Designing a minibinder against SpoVG

The site on bacterial SpoVG, a putative septation protein, posed a problem of mixed chemistry. Its strands and loops carried acidic and basic side chains alongside greasy and aromatic ones. A binder covering such a surface has to displace water while leaving polar groups with suitable partners, and here that task fell to a helical minibinder of 87 residues. Nothing was measured experimentally: all structures and binding outcomes were computational predictions.

Target sequence: MTITDVRVRKITKEGKMKAVVSITLDEEFVVHDIKVIEGEKGLFIAMPSRRASDGEYRDIAHPINTGTRGRIQQMILDAYEKAVMQETEDMEEIEDVEETANREEAE

Starting binder: SRKAVRRLAKKIIEDVANNAVEMLQRGEEVDEETFLQLIFDALDYYVYDRPELGFLEDDFKKINKMFYKILKKAKKLAKKKYKAANQ

This is the structural model for those sequences.
């Protein structure tokens, strides 16, 4: 199983929730609404969840072993850091350039 | 409004505490990252999955900014509930 795309959206500078992310697996499957969160040990990810009838929140998609979880998390955090850097560079250059992260391929 | 943010915070704190207690009863560790994850799970649910309750994205953003207070109260409530339910 290979992450073939990571899309970082809704980057926020204030608060503990820093971004919302989507990942594409093997060019065939997408997981939406993964969150990048700032904890005391640094950034980590939270998988999308739903509230079950018993009131418990359960992930609707998640890695099933710690090795896979660690690799997915690192890839997402790397993409997040690159997206933050790109946002900073865009502000410094004050340039009207189209974001390459737009997956519609309109160009 | 401030009333909506307080109502949202209360619902989140109760859900998070209840979830944490269930995890503790299963012998799972509930660290700060887990509390953070639960808080945002509950925020998503009340704001996006239950729009009829009237919570707005602005309420979500306010909770995100005042996070430490919510976290502290959720941890305290979880400890209280765990002691009461399981000795």
């Amino acid at each position: 199983m290979t992450i073939t795309d990571v899309r970082v959206r809704k980057i926020t500078k204030e608060g503990k929730m820093k971004a919302v992310v989507s990942i594409t697996l093997d060019e065939e499957f997408v997981v939406h609404d993964i969150k990048v969160i700032e904890g005391e040990k640094g950034l980590f990810i939270a998988m999308p969840s739903r509230r079950a009838s018993d009131g418990e929140y359960r992930d609707i998609a998640h890695p099933i072993n710690t090795g896979t979880r660690g690799r997915i998390q690192q890839m997402i955090l790397d993409a997040y850091e690159k997206a933050v850097m790109q946002e900073t560079e865009d502000m410094e250059e004050i340039e009207d350039v189209e974001e390459t992260a737009n997956r519609e391929e309109a160009e | 409004s401030r009333k909506a943010v307080r109502r949202l915070a209360k619902k989140i704190i109760e859900d998070v505490a209840n979830n944490a207690v269930e995890m503790l009863q299963r012998g799972e560790e509930v660290d700060e990252e887990t509390f953070l994850q639960l808080i945002f799970d509950a925020l998503d649910y009340y704001v996006y999955d239950r729009p009829e309750l009237g919570f707005l994205e602005d309420d979500f953003k306010k909770i995100n900014k005042m996070f430490y207070k919510i976290l502290k109260k959720a941890k305290k409530l979880a400890k209280k509930k765990y002691k009461a339910a399981n000795q």

Each trial changed the best design so far, called the incumbent, and was compared with it.

1. The first trial changed Q to W at position 37 in the binder's helix 2 and F to M at position 60 in helix 3. Q37 had rested against target A46, and F60 against target M17. What the pair did, basically, was sharply reduce predicted binding. No reliable bound arrangement emerged. The bulky tryptophan may have crowded the interface, or the phenylalanine ring may have been missed.

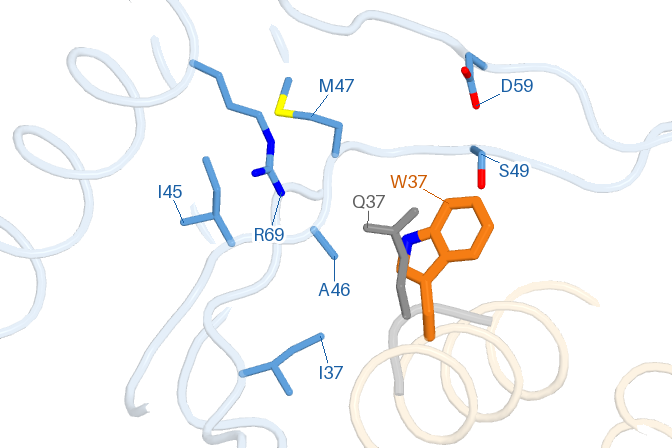
Q to W at position 37 near target I37, A46 and D59, with the old side chain gray, the new one orange and target residues blue. Only one of the repeated predictions is pictured each time, with dashes for its possible hydrogen bonds; the description keeps to bonds found in a majority of the models.

2. Helix 2 received L to F at position 38 and Y to S at position 45. Both old residues had touched target Y57, and Y45 had also lain against target R51. When introduced into this binder, the changes severely impaired modelled binding. The binder could not be placed with confidence. Serine plausibly gave up a broad packing surface, although the larger residue at 38 could also have been responsible.

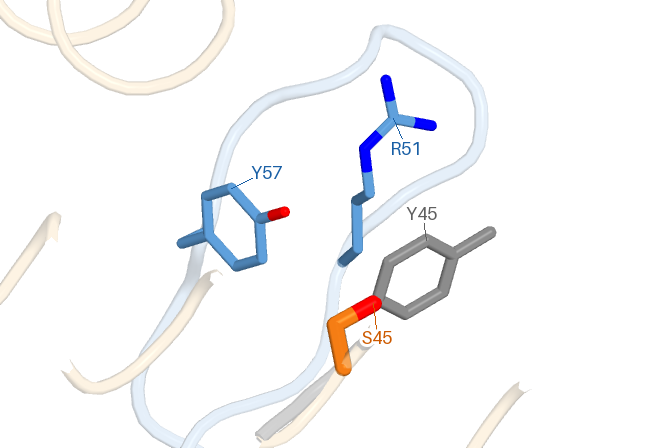
Y to S at position 45, overlaid on the earlier pose beside target R51 and Y57.

3. This trial changed F to D at position 40, where the helix 2 ring had packed against target K16, M17 and I37. The prediction made it likely a major setback. The complex was too uncertain to read, but a short carboxylate would be a poor substitute for a ring among these largely hydrocarbon side chains.

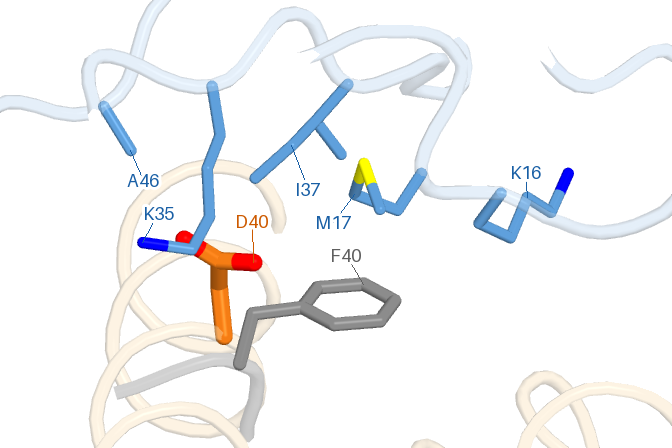
F to D at position 40, overlaid on the earlier pose near target K16, M17 and I37.

4. Next came D to Y at position 44, whose aspartate in helix 2 had formed a salt bridge with target K35. Predicted binding after the change: improved, tentatively. Y44 packed against target D33 and hydrogen-bonded to it, while binder Y48 gained a hydrogen bond to target K10. A neutral ring with a hydroxyl probably suited this partly acidic patch better than another acid. This variant became the incumbent.

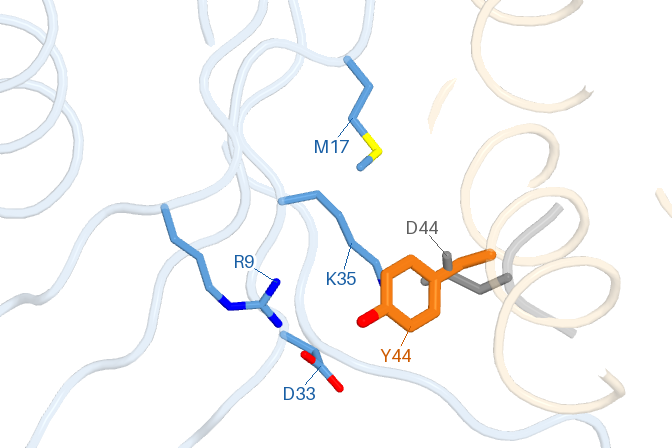
D to Y at position 44, with target M17, D33 and K35.

5. Helix 2 then took E to Y at position 33 and Y to E at position 48. E33 had leaned on target F44, and Y48 had hydrogen-bonded to target K10. In essence, the changes reduced computed binding. Y33 still touched F44, and E48 formed a salt bridge with K10, so the contacts did not explain the loss.

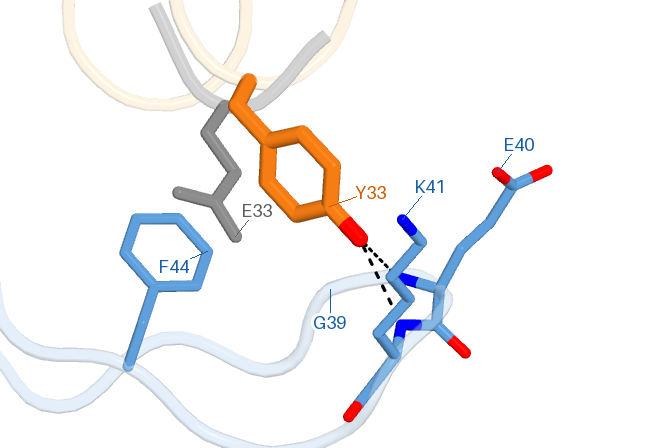
E to Y at position 33, with target E40 and F44.

6. This trial combined N to Y at position 19 in helix 1 with N to L at position 64 in helix 3. N19 had hydrogen-bonded to the target backbone at G55 and Y57, and N64 to the backbone at E14, K16 and M17. Introduced together, they greatly impaired predicted binding, leaving no dependable pose. An asparagine amide can both donate and accept hydrogen bonds at short reach, which neither replacement was likely to reproduce.

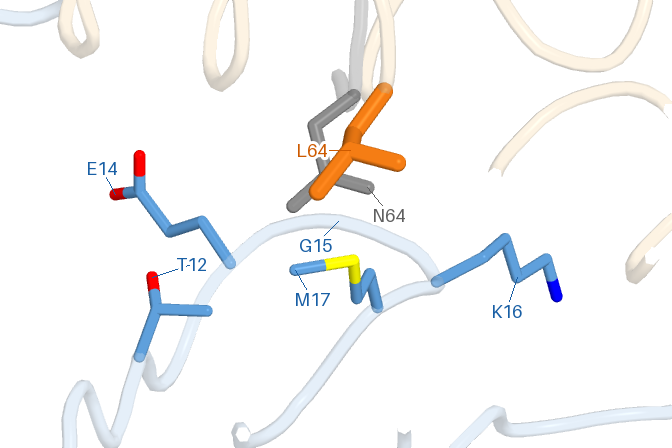
N to L at position 64, overlaid on the earlier pose beside target E14, G15, K16 and M17.

7. The changes were D to E at position 15 in helix 1 and K to L at position 65 in helix 3. D15 had made a salt bridge with target R51 and a hydrogen bond to target Y57, while K65 had paired with target E14. Computationally, this was likely a large setback. The binder's placement was unresolved, and either the longer acid or the lost positive charge could have mattered.

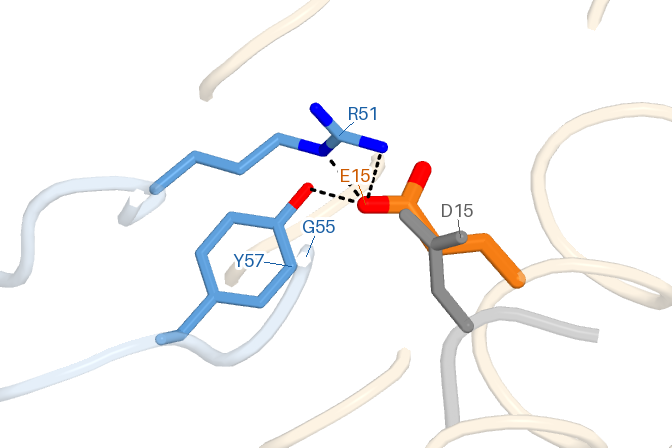
D to E at position 15, with target R51, G55 and Y57.

8. Q to R at position 37 came with Y to S at position 68 in helix 3. Q37 had touched target A46, while Y68, initially in contact with target K16, had no lasting partner in the incumbent. Expected binding after both changes: improved, tentatively. R37 still met A46, and S68 made no stable contact, so the cause was unclear and neither change could take the credit. Both joined Y44 in the new incumbent.

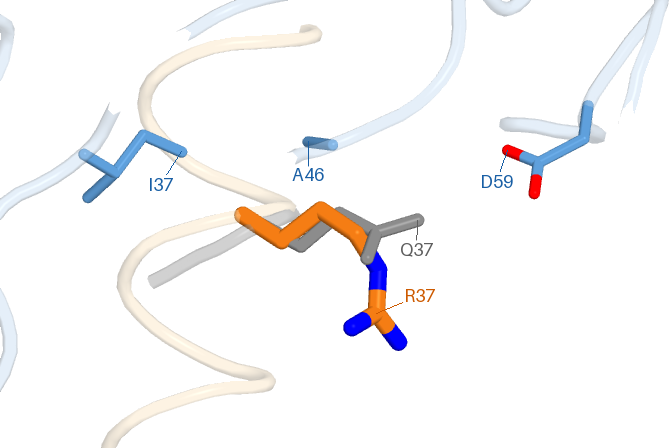
Q to R at position 37, with target I37, A46 and D59.

9. Helix 1 received E to L at position 22, where the glutamate had sat against the similarly charged target E56. What this did, basically, was leave predicted binding about as it was. L22 kept the contact, and any relief from repulsion was perhaps offset by putting a greasy group beside a charge. The incumbent stayed.

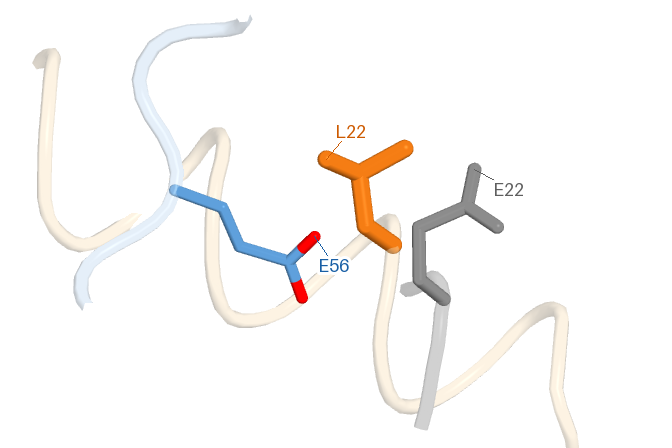
E to L at position 22, beside target E56.

10. This trial changed D to Y at position 15, the binder's partner for target R51 and Y57. In this binder, the change badly impaired computed binding. No trustworthy pose remained. Tyrosine could not supply the salt bridge and may also have been too large for the space.

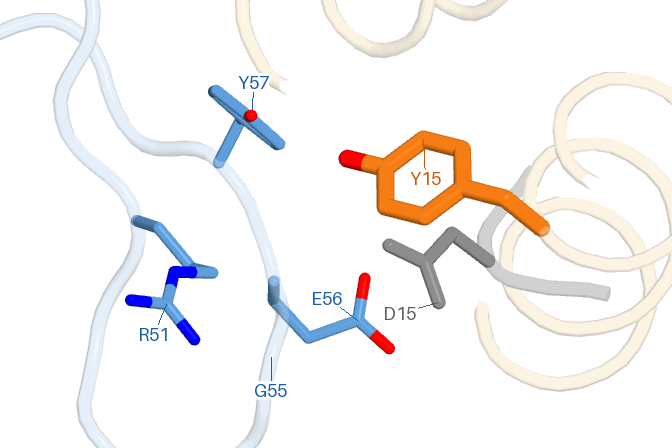
D to Y at position 15, with target R51, E56 and Y57.

11. D to E at position 15 was then tried alone, again altering the acid that met target R51 and Y57. It was likely a major setback, by prediction. E15 kept those contacts, but binder N19 lost its hydrogen bond to the Y57 backbone, and binder R37 came near the like charge of target R69. The extra methylene may have nudged the binder out of position, suggesting that length mattered even with charge preserved.

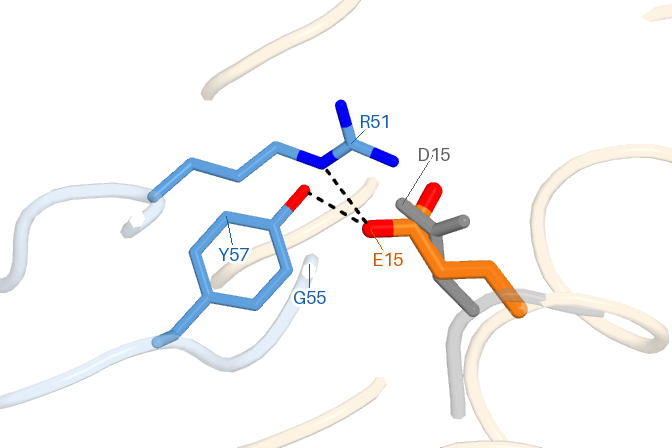
D to E at position 15, beside target R51, G55 and Y57.

12. Next was L to Y at position 43, a helix 2 residue without persistent target contact. Modelled binding after the change: reduced, tentatively. Y43 found no steady partner either. Binder L38 picked up contact with target Y57, but binder Y44 lost its hydrogen bond to target D33, hinting at an indirect effect through helix packing.

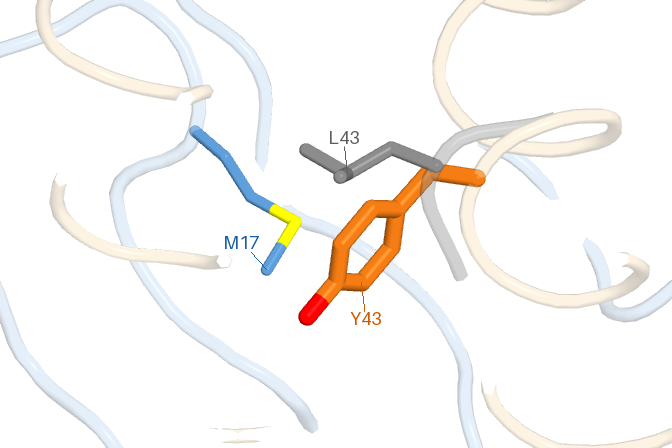
L to Y at position 43, with target M17.

13. The change here was F to K at position 40, whose ring lay against target M17 and I37 in the incumbent. Put simply, it cut predicted binding steeply, and no convincing complex formed. With both charges having fared poorly, this position appeared to need a hydrophobic side chain.

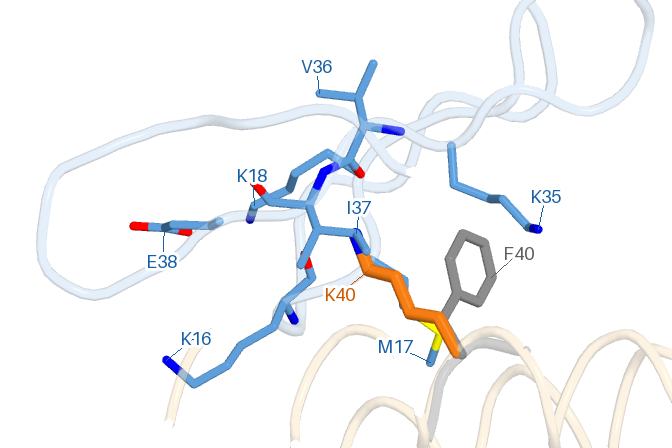
F to K at position 40, overlaid on the earlier pose near target K16, M17 and I37.

14. Helix 3 took E to L at position 57 and N to L at position 64. E57 had only grazed target K10, whereas N64 had hydrogen-bonded to the target's loop backbone. When introduced, the pair strongly impaired expected binding and left the pose uncertain. Losing the amide seemed the likelier cause, although that change was never tested alone.

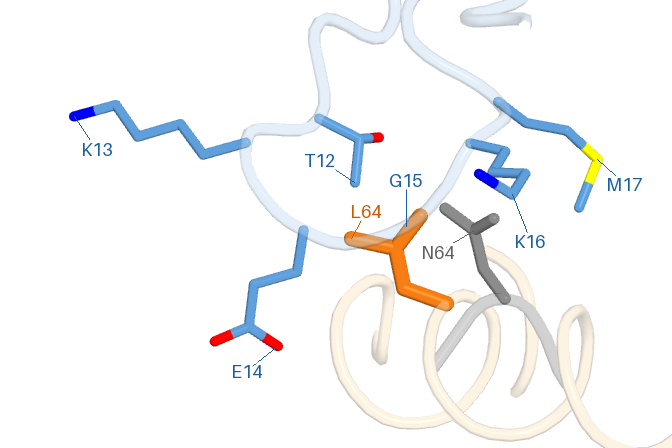
N to L at position 64, overlaid on the earlier pose along target T12 through M17.

15. This trial changed E to F at position 32 in helix 2, where the glutamate had pressed against another acid, target E40. The prediction was likely a wash. F32 still touched E40, while binder Y48 lost its hydrogen bond to target K10, possibly cancelling any benefit from removing the charge. The incumbent was kept.

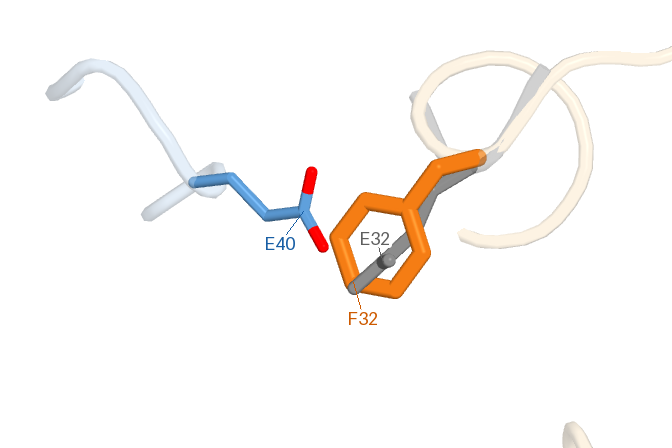
E to F at position 32, beside target E40.

16. N to Y at position 19 was tried by itself. The asparagine had touched target E56 and bonded to the backbone on either side. Computed binding after the change: greatly reduced, tentatively. No pose could be trusted, but the long ring probably could not reproduce the amide's backbone bonds. This change alone might therefore have accounted for trial 6.

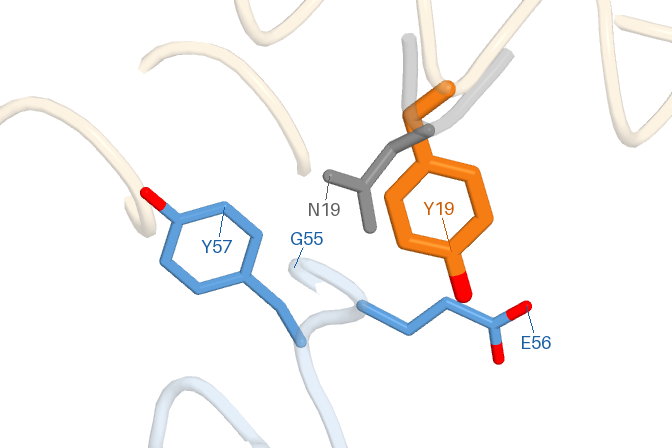
N to Y at position 19, with target G55, E56 and Y57.

17. Helix 3 received F to A at position 67, where the ring had rested on target K16. What it did, basically, was give predicted binding a large boost. A67 still touched K16, so the contacts offered no clear explanation, though a methyl group may have left the target loop more room. This variant became the incumbent.

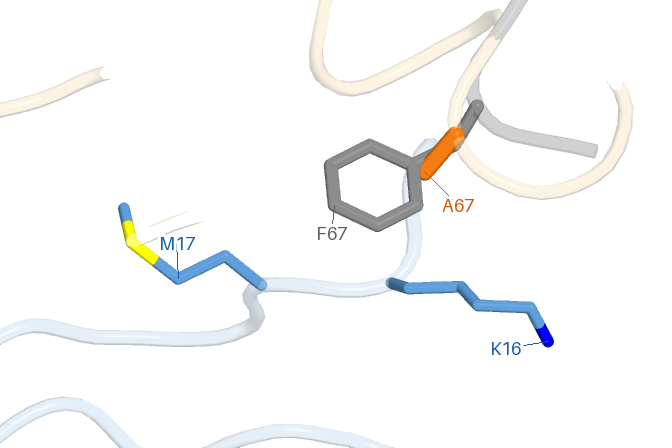
F to A at position 67, with target K16 and M17.

The best design overall came from trial 17. It carried R37, Y44, A67 and S68, and its predicted binding ranked far above the start, with a confidently modelled interface.

Final binder: SRKAVRRLAKKIIEDVANNAVEMLQRGEEVDEETFLRLIFDALYYYVYDRPELGFLEDDFKKINKMASKILKKAKKLAKKKYKAANQ

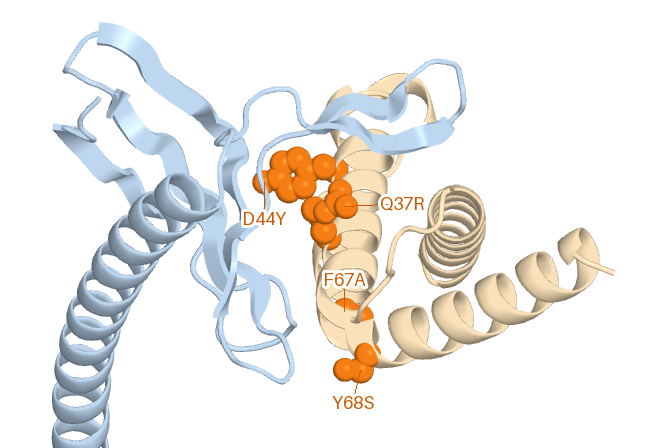
The whole final complex, with the target pale blue, the binder pale orange and side chains differing from the start as orange spheres.

The predictions favored a binder with short polar side chains at key points: D15 facing target R51 and Y57, N19 on the neighboring strand backbone and, less certainly, N64 on the loop backbone. They favored hydrophobic F40 against target M17 and I37, tyrosine over aspartate at 44 beside target D33, and a small residue at 67 against target K16. Binder R37 and S68 were supported only as a pair, and the case for keeping L38, Y45 and F60 also rested on combined changes. Removing like charges at binder positions 22 or 32 made little predicted difference. The things to avoid, by these predictions, were a charge at 40, a bulky ring at 19, tyrosine at 43 and a longer side chain at 15, even one that kept the charge.